Side-chain preferences of a minibinder against an ABC transporter ATPase

The surface that the binder covers is built mainly from β-strands and their connecting loops, with hydrophobic patches lying among polar and charged side chains. It belongs to an ABC transporter ATPase from Pseudomonadota, possibly a single domain of that protein.

Target sequence: MGMRLLVPALLLFTALPACADECGALADRIAAATGATVTSGRSDFANLEAGPDTGLTLACGPLTSTGVQFKGKEPPERFYALLGKAGAVVTGADPAAIEAAGRQARDAASRLRHSSVDLPGLRIVCSVTDSAERGALTLCAAIQRDDRT

The starting binder, of 67 residues: RRRRRRRIRALTFYFDKENDVYYLYYYVEDEDDDDTTTVTVEKTYKPTEESDDEIDEIIEEFEDNVF

Predicted complex (target, then binder):
Amino acid sequence: MGMRLLVPALLLFTALPACADECGALADRIAAATGATVTSGRSDFANLEAGPDTGLTLACGPLTSTGVQFKGKEPPERFYALLGKAGAVVTGADPAAIEAAGRQARDAASRLRHSSVDLPGLRIVCSVTDSAERGALTLCAAIQRDDRT
Amino acid sequence: RRRRRRRIRALTFYFDKENDVYYLYYYVEDEDDDDTTTVTVEKTYKPTEESDDEIDEIIEEFEDNVF
Repeated sequence: MGMRLLVPALLLFTALPACADECGALADRIAAATGATVTSGRSDFANLEAGPDTGLTLACGPLTSTGVQFKGKEPPERFYALLGKAGAVVTGADPAAIEAAGRQARDAASRLRHSSVDLPGLRIVCSVTDSAERGALTLCAAIQRDDRT
Repeated sequence: RRRRRRRIRALTFYFDKENDVYYLYYYVEDEDDDDTTTVTVEKTYKPTEESDDEIDEIIEEFEDNVF
């Protein structure tokens, strides 16, 4: 009987999961959508390389969120495109709507330090700091809300 | 053993409009030899000049750890 032909090699290779948790899978989808590269990650977060002066992060804790960081006074157009693409992966929302909300939140944050814009099922948050020692930094995030289970 | 290192790996903000407060979430990676754990820290604040200075220190640590 040929039962031995079906079992040993294929099951060993296919039955060993590659530690692909939900956060790691989500980070891979963000990388595919943005062209960024996953550089590190755990079950709760991932960091991605997204170009010069630009960081891209994923947080998979109580709130699932993705953030884009830019070192410099004025984020380039690409910054908001990254936020829209990564945010759409995390939330399922329209990337153009996320990008527009990011611009709105960042503009307000440049005066108020922090600002947010609510969209159905998610929140876009931006923070702008300007330190004499470190220069300007913009942080924006697209945060999935609990009512979107 | 003196190899524990703390690093802030992901940082985000959450604005609670109903209570007019901000929540700062950040993930601390704590490395001890070959073991790595992640701890979520939540900090709640109302925006003031003093609270913004405290938050800036956390953001600067995050910047150093990520960039």

The binder meets this surface with three strands and a helix. Its strands reach from target Arg42 and Phe45 to target His114 and Arg123, its helix forms salt bridges with target Lys71, Arg113 and Arg134, and its terminal Phe67 rests against target Asp53, Thr54 and Gln69. All structures and changes in binding described here are computed, not measured. Each mutant is made from the best design so far, termed the incumbent.

(1) Relative to the starting design, Tyr25Leu gives an equivalent predicted binder. The tyrosine, on the second strand, lies against target Leu63, whereas leucine finds no lasting partner. Small gains and losses elsewhere may balance out, and the ring appears dispensable in this setting. The starting design remains the incumbent.

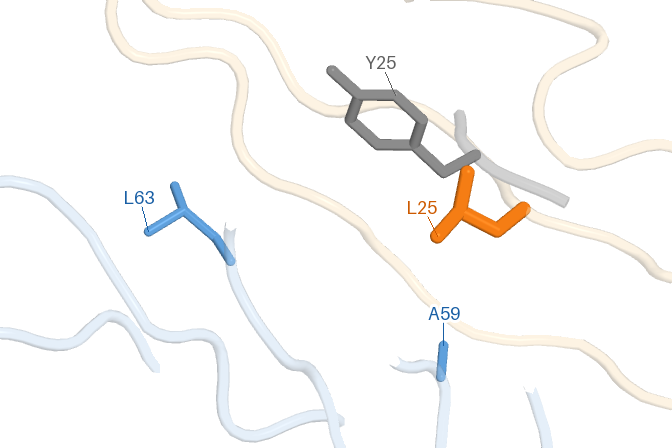
Tyr25Leu beside target Ala59 and Leu63, with the old side chain in gray, the new one in orange and target residues in blue. Only one of the repeated predictions is pictured each time, with dashes for its possible hydrogen bonds; the description keeps to bonds found in a majority of the models.

(2) If Arg9Pro/Tyr27Asn is introduced, binding is predicted to weaken. In the incumbent, Arg9 on the first strand touches target Phe45, while Tyr27 on the second contacts target Asp44, Ala59 and Gly61 and hydrogen-bonds to the Gly61 backbone. The mutant cannot be placed reliably on the target. Proline may disrupt the strand and asparagine may be too short to replace tyrosine, but their effects cannot be separated.

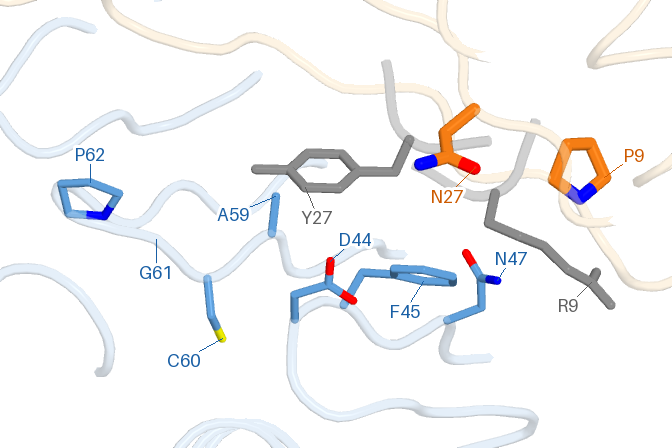
Arg9Pro and Tyr27Asn with target Asp44, Phe45, Ala59 and Gly61.

(3) Once Ala10Ile is introduced, the design is expected to bind more weakly. Ala10, on the first strand, only grazes target Phe45, Thr57, Leu58 and Ala59. A bulky, branched side chain may not fit that space, although the mutant's position on the target is too uncertain to show a clash. Alanine is retained.

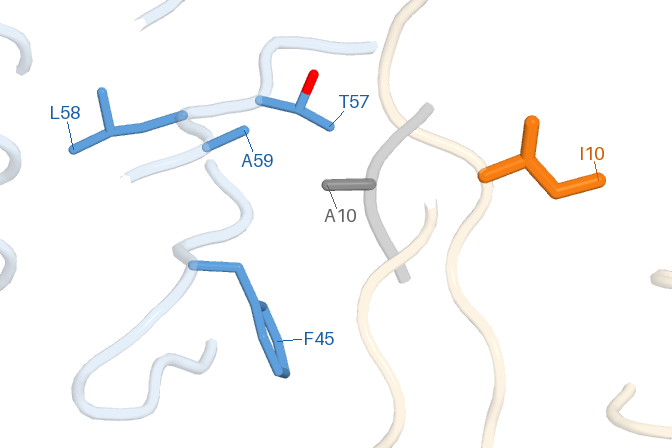
Ala10Ile superimposed on the incumbent's pose, with target Phe45, Thr57, Leu58 and Ala59.

(4) Following Arg9Trp/Phe67Ser, the modelled complex is less stable. The incumbent's Arg9 meets target Phe45, and its Phe67 contacts target Asp53, Thr54, Gln69, Lys71 and Leu137. Serine could hardly cover the same area, and tryptophan may be awkward at position 9. No dependable binding arrangement emerges, so neither mutation can be singled out, and both are discarded.

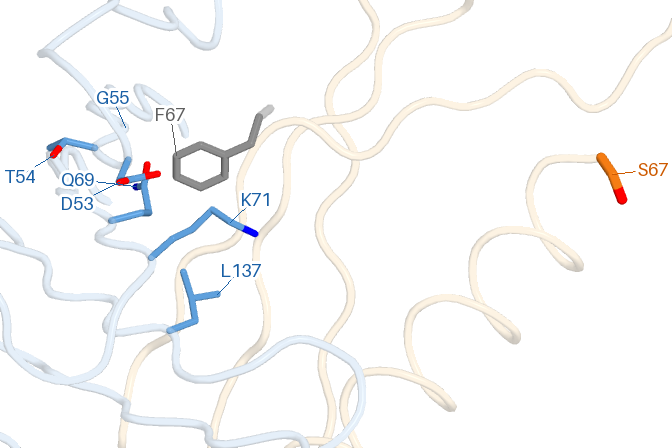
Phe67Ser superimposed on the incumbent's pose, with target Asp53, Thr54, Gln69 and Lys71.

(5) The Phe13Tyr/Glu63Trp mutant, set against the incumbent, is predicted to bind about equally well. On the first strand, Tyr13 keeps the phenylalanine's contacts with target Val125 and Ser127, exchanges His114 for Leu139, and adds hydrogen bonding to Ser127. On the helix, Trp63 replaces salt bridges to target Lys71 and Arg134 with packing against the same residues. New interactions may simply offset the lost charge pairing, and the incumbent stands.

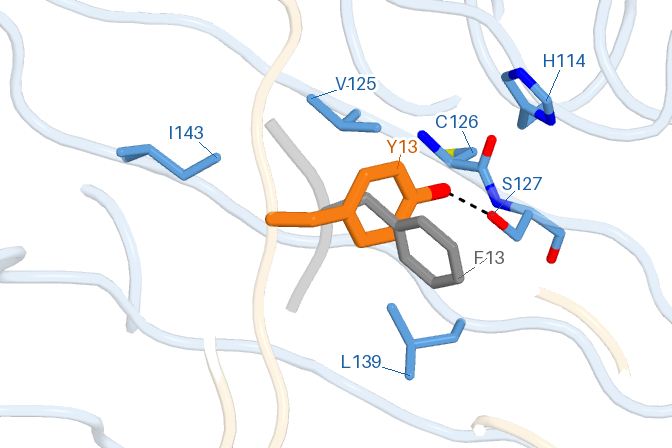
Phe13Tyr with target His114, Val125, Ser127 and Leu139.

(6) Relative to the incumbent, Phe13Leu makes a far better predicted binder. Leucine stays against target His114 but gives up Val125 and Ser127. Nearby, binder Thr12 now reaches target Ile143, binder Tyr14 meets target Val125, and binder Tyr22 hydrogen-bonds to target His114. A side chain smaller than either aromatic ring plausibly lets the neighbouring residues settle against the target. This mutant becomes the incumbent.

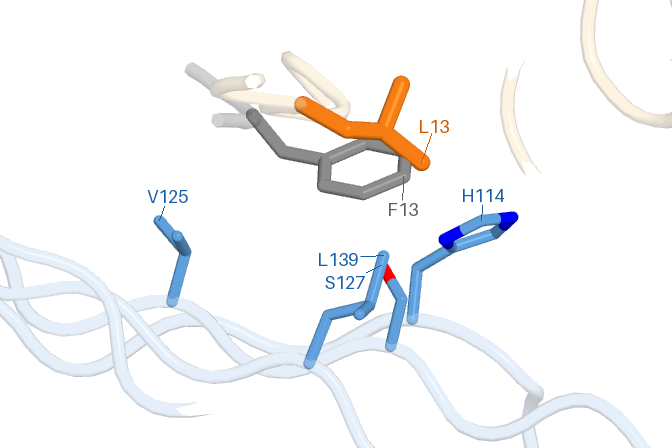
Phe13Leu with target His114, Val125, Ser127 and Leu139.

(7) If Phe67Leu is introduced, binding is expected to weaken. The terminal ring spans target Asp53, Thr54, Gln69, Phe70, Lys71 and Leu137, of which leucine retains only Thr54 and Gln69. In this background, with glutamate at binder position 63, the smaller side chain seems to leave useful surface uncovered. The mutation is not adopted.

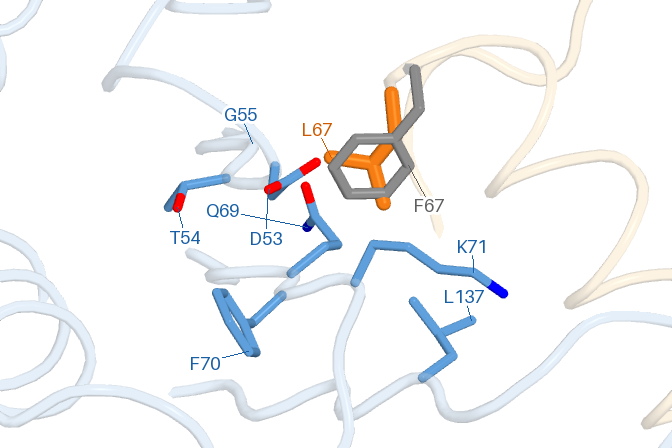
Phe67Leu with target Thr54, Gln69, Phe70, Lys71 and Leu137.

(8) Once Thr38Ile is introduced, the design becomes a far weaker binder in the prediction. Thr38, on the third strand, hydrogen-bonds to target Arg42 and touches Phe45. Isoleucine contacts both, along with target Asp44, but cannot form the hydrogen bond, and binder Ala10 parts from target Ala59. The hydroxyl probably suits this charged patch better than added hydrocarbon does, and threonine stays.

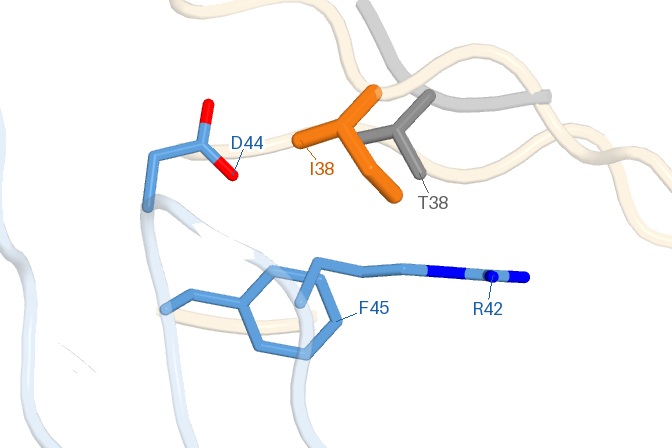
Thr38Ile with target Arg42, Asp44 and Phe45.

(9) Following Asp52Leu/Glu63Phe, the complex is predicted to be more stable. Both positions are on the helix. Asp52 has no persistent partner in the incumbent, whereas Leu52 lies against target Arg113 and hydrogen-bonds to it through the backbone. Phe63 forfeits salt bridges to target Lys71 and Arg134 but spreads over Gln69, Phe70, Lys71, Leu137 and Leu139. Burial of nonpolar surface is a likely cause, though the credit belongs to the pair. Both mutations are carried forward.

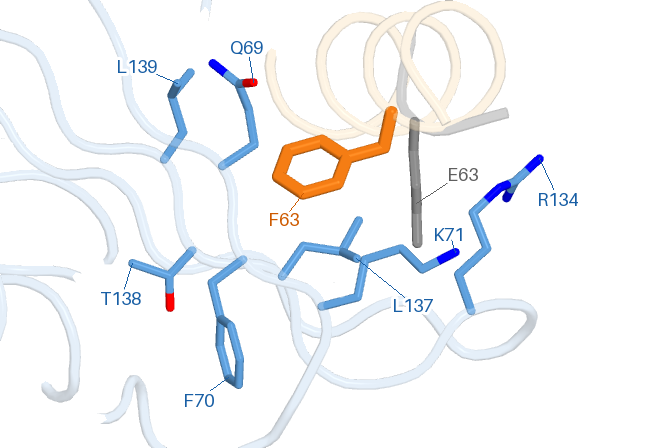
Glu63Phe with target Gln69, Phe70, Lys71, Arg134, Leu137 and Leu139.

(10) The Glu49Ser/Phe62Tyr mutant is computed to bind about as well as the incumbent. On the helix, Ser49 loses the glutamate's salt bridge to target Arg113. Tyr62 adds a hydrogen bond to target Gln69 while surrendering the phenylalanine's contacts with Thr57 and Leu139. These changes may cancel or may each matter little, and neither is kept.

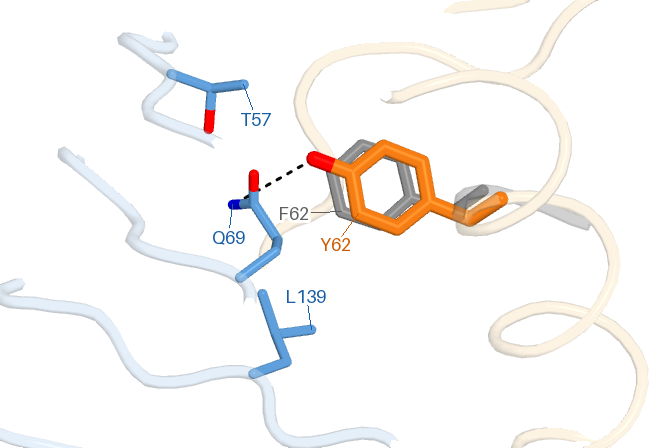
Phe62Tyr with target Thr57, Gln69 and Leu139.

(11) Relative to the incumbent, Glu60His makes a poorer predicted binder. Glu60 extends from the helix along target Thr129, Ser131 and Arg134, pairing with the arginine's charge. Histidine touches only target Arg134 and Leu137, and binder Asp56 loses its hydrogen bond to target Thr129. Binder Glu57 gains a salt bridge to the arginine, so withdrawal from Thr129 and Ser131 may matter more than charge. The incumbent is unchanged.

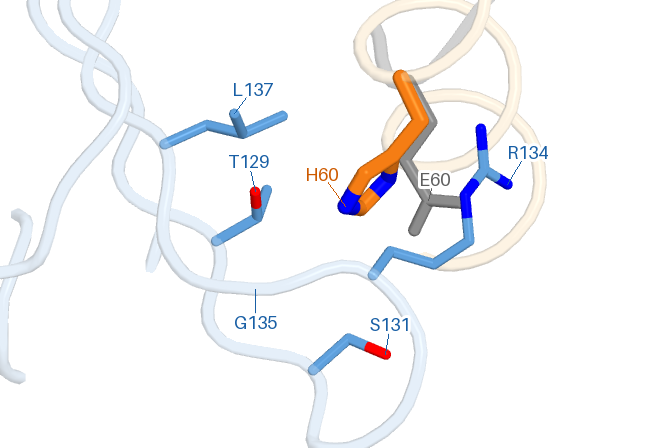
Glu60His with target Thr129, Ser131, Arg134 and Leu137.

(12) If Val66Thr/Phe67Trp is introduced, predicted binding stays about the same. Position 66, at the end of the helix, only skims the target with either side chain. Trp67 covers the same target residues as phenylalanine, Asp53 to Gly55, Gln69 and Lys71, and adds a hydrogen bond to the backbone of Pro52. Binder Arg9 meanwhile loses hydrogen bonds to target Ser40 and Asn47, perhaps offsetting that gain. The pair is set aside.

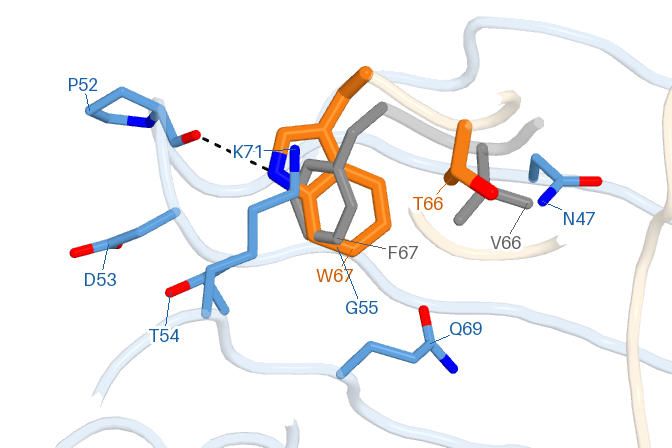
Val66Thr and Phe67Trp with target Asn47, Pro52, Asp53, Gln69 and Lys71.

(13) Once Ile59Val/Asp64Ser is introduced, the design is predicted to bind far more weakly. Both mutations shorten helix side chains. Ile59 merely brushes target Ser127 and Thr129, and valine brushes only the latter. Ser64 loses the aspartate's salt bridge to target Arg134, and binder Glu60 also ceases to pack against that arginine. A loosened hold on Arg134 is a reasonable explanation, but the valine may contribute too. Neither is kept.

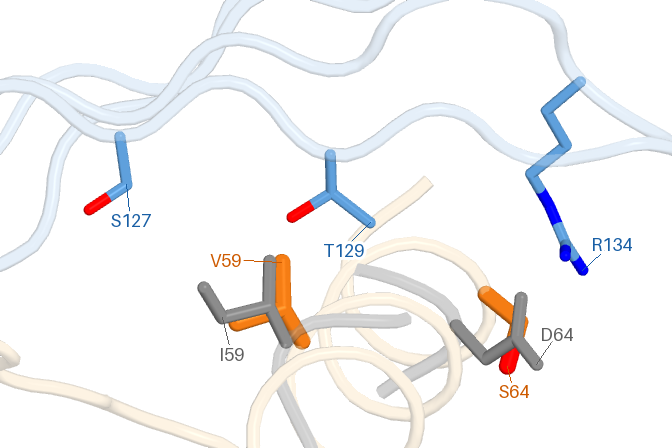
Ile59Val and Asp64Ser with target Ser127, Thr129 and Arg134.

(14) Following Glu60Ile/Phe67Leu, the modelled complex is more stable. Ile60 loses the salt bridge but, unlike histidine, keeps contact with target Thr129, Ser131 and Arg134, suggesting that fit matters more than charge here. Leu67 retains only target Asp53 and Thr54. Phe67Leu alone is unfavourable in mutant 7, but binder Phe63 now occupies much of the surface left bare there and may make the terminal ring less necessary. Because the backgrounds differ, neither mutation is isolated, and the contacts do not fully explain the gain. Both enter the incumbent.

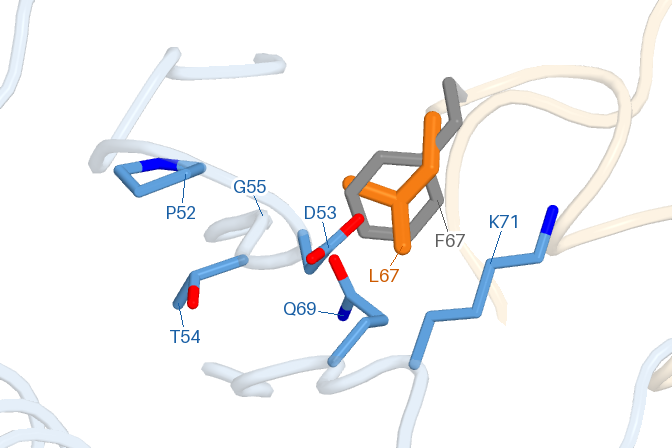
Phe67Leu with target Asp53, Thr54, Gly55, Gln69 and Lys71.

(15) The Tyr14Glu mutant, set against the incumbent, is a weaker predicted binder. Tyr14, on the first strand, rests on target Arg123 and Ile143. Glutamate still touches Ile143 and forms a salt bridge with Arg123, but binder Tyr27 and Phe62 lose interactions with target Asp44 and Thr57, respectively. The charge pair may not repay the lost ring and the cost of desolvating a carboxylate. Tyrosine is retained.

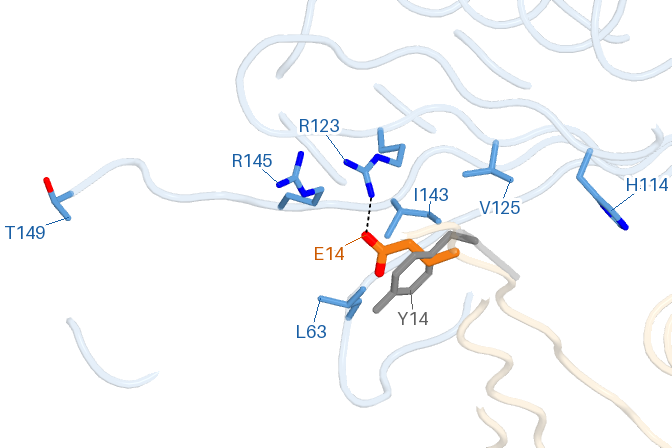
Tyr14Glu with target Arg123, Val125 and Ile143.

(16) Relative to the incumbent, Tyr14Glu/Glu42Lys gives a poorer binder in the model. Glu14 now pairs with target Arg123 and Arg145 and touches Leu63 and Ile143, while binder position 42, on the third strand, makes no sustained contact before or after. The losses at binder Tyr27 and Phe62 recur, consistent with Tyr14Glu again being the liability. The incumbent stands.

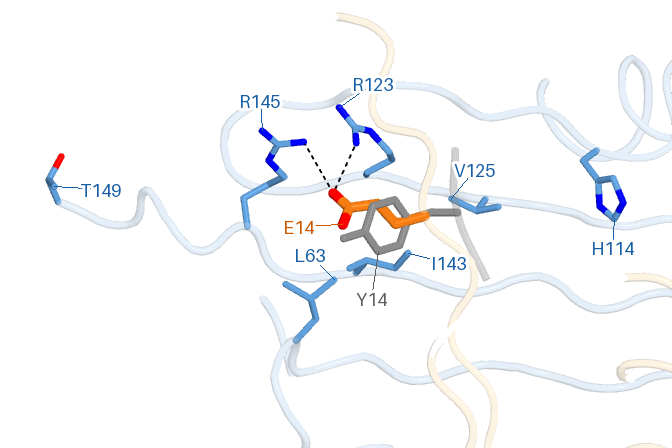
Tyr14Glu with target Leu63, Arg123, Ile143 and Arg145.

(17) If Leu11Ile/Thr40Ile is introduced, binding is expected to remain about the same. Position 11, on the first strand, is only marginally in contact with target Leu139 in either form. On the third strand, Ile40 reaches target Pro62, where threonine has no regular contact, but binder Ala10 leaves target Phe45 and binder Tyr27 loses its hydrogen bond to target Asp44. The exchange appears even, and the pair is not adopted.

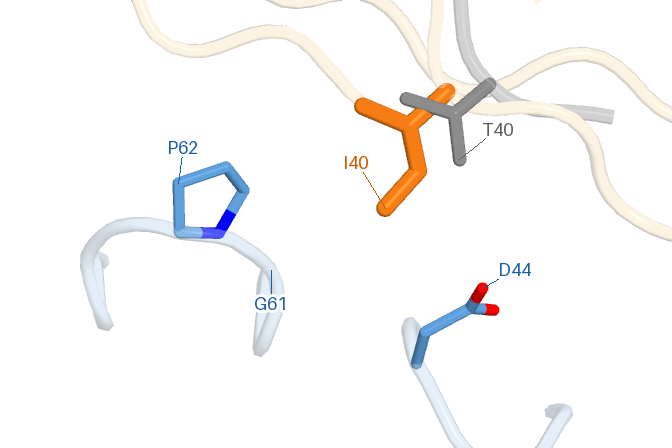
Thr40Ile with target Asp44, Gly61 and Pro62.

The best design overall is mutant 14, which carries Phe13Leu/Asp52Leu/Glu60Ile/Glu63Phe/Phe67Leu. It is predicted to bind far better than the starting design, and its interface is modelled with confidence.

Final sequence: RRRRRRRIRALTLYFDKENDVYYLYYYVEDEDDDDTTTVTVEKTYKPTEESLDEIDEIIIEFFDNVL

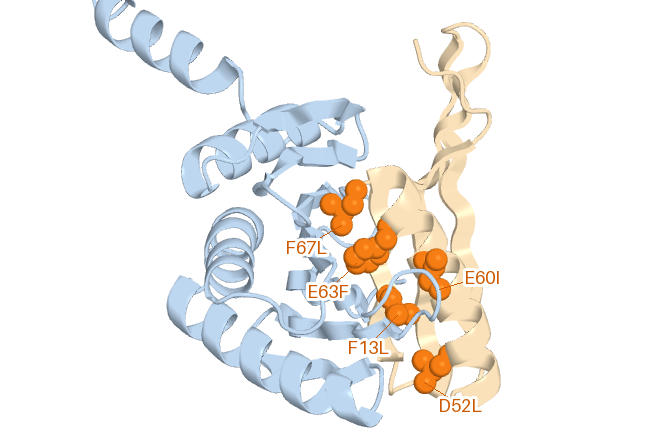
The final complex, with the target in pale blue, the binder in pale orange and side chains that differ from the start as orange spheres.

On the binder's strands, the predictions favour leucine over an aromatic ring at position 13, facing target His114, and a small residue at 10. They prefer tyrosine to glutamate at 14, against target Arg123 and Ile143, and a hydrogen-bonding threonine at 38, beside target Arg42 and Phe45. Binder Arg9, Tyr27 and Glu29 complete the cover around target Phe45, although none is tested alone.

On the helix, the predictions favour hydrophobic side chains flanked by acidic ones. Binder Leu52 meets target Arg113, Ile60 lies along target Thr129, Ser131 and Arg134, and Phe63 covers the patch around target Phe70, Leu137 and Leu139, with the evidence for each coming from paired mutations. Binder Glu49, Asp53 and Asp56 pair with target Arg113, and binder Asp64 with target Arg134. Position 67 accepts a large ring, while leucine there is favoured only alongside Ile60 and Phe63. The changes to avoid, on these predictions, are isoleucine at 10 or 38, glutamate at 14, histidine at 60, and the pairs Arg9Pro/Tyr27Asn, Arg9Trp/Phe67Ser and Ile59Val/Asp64Ser.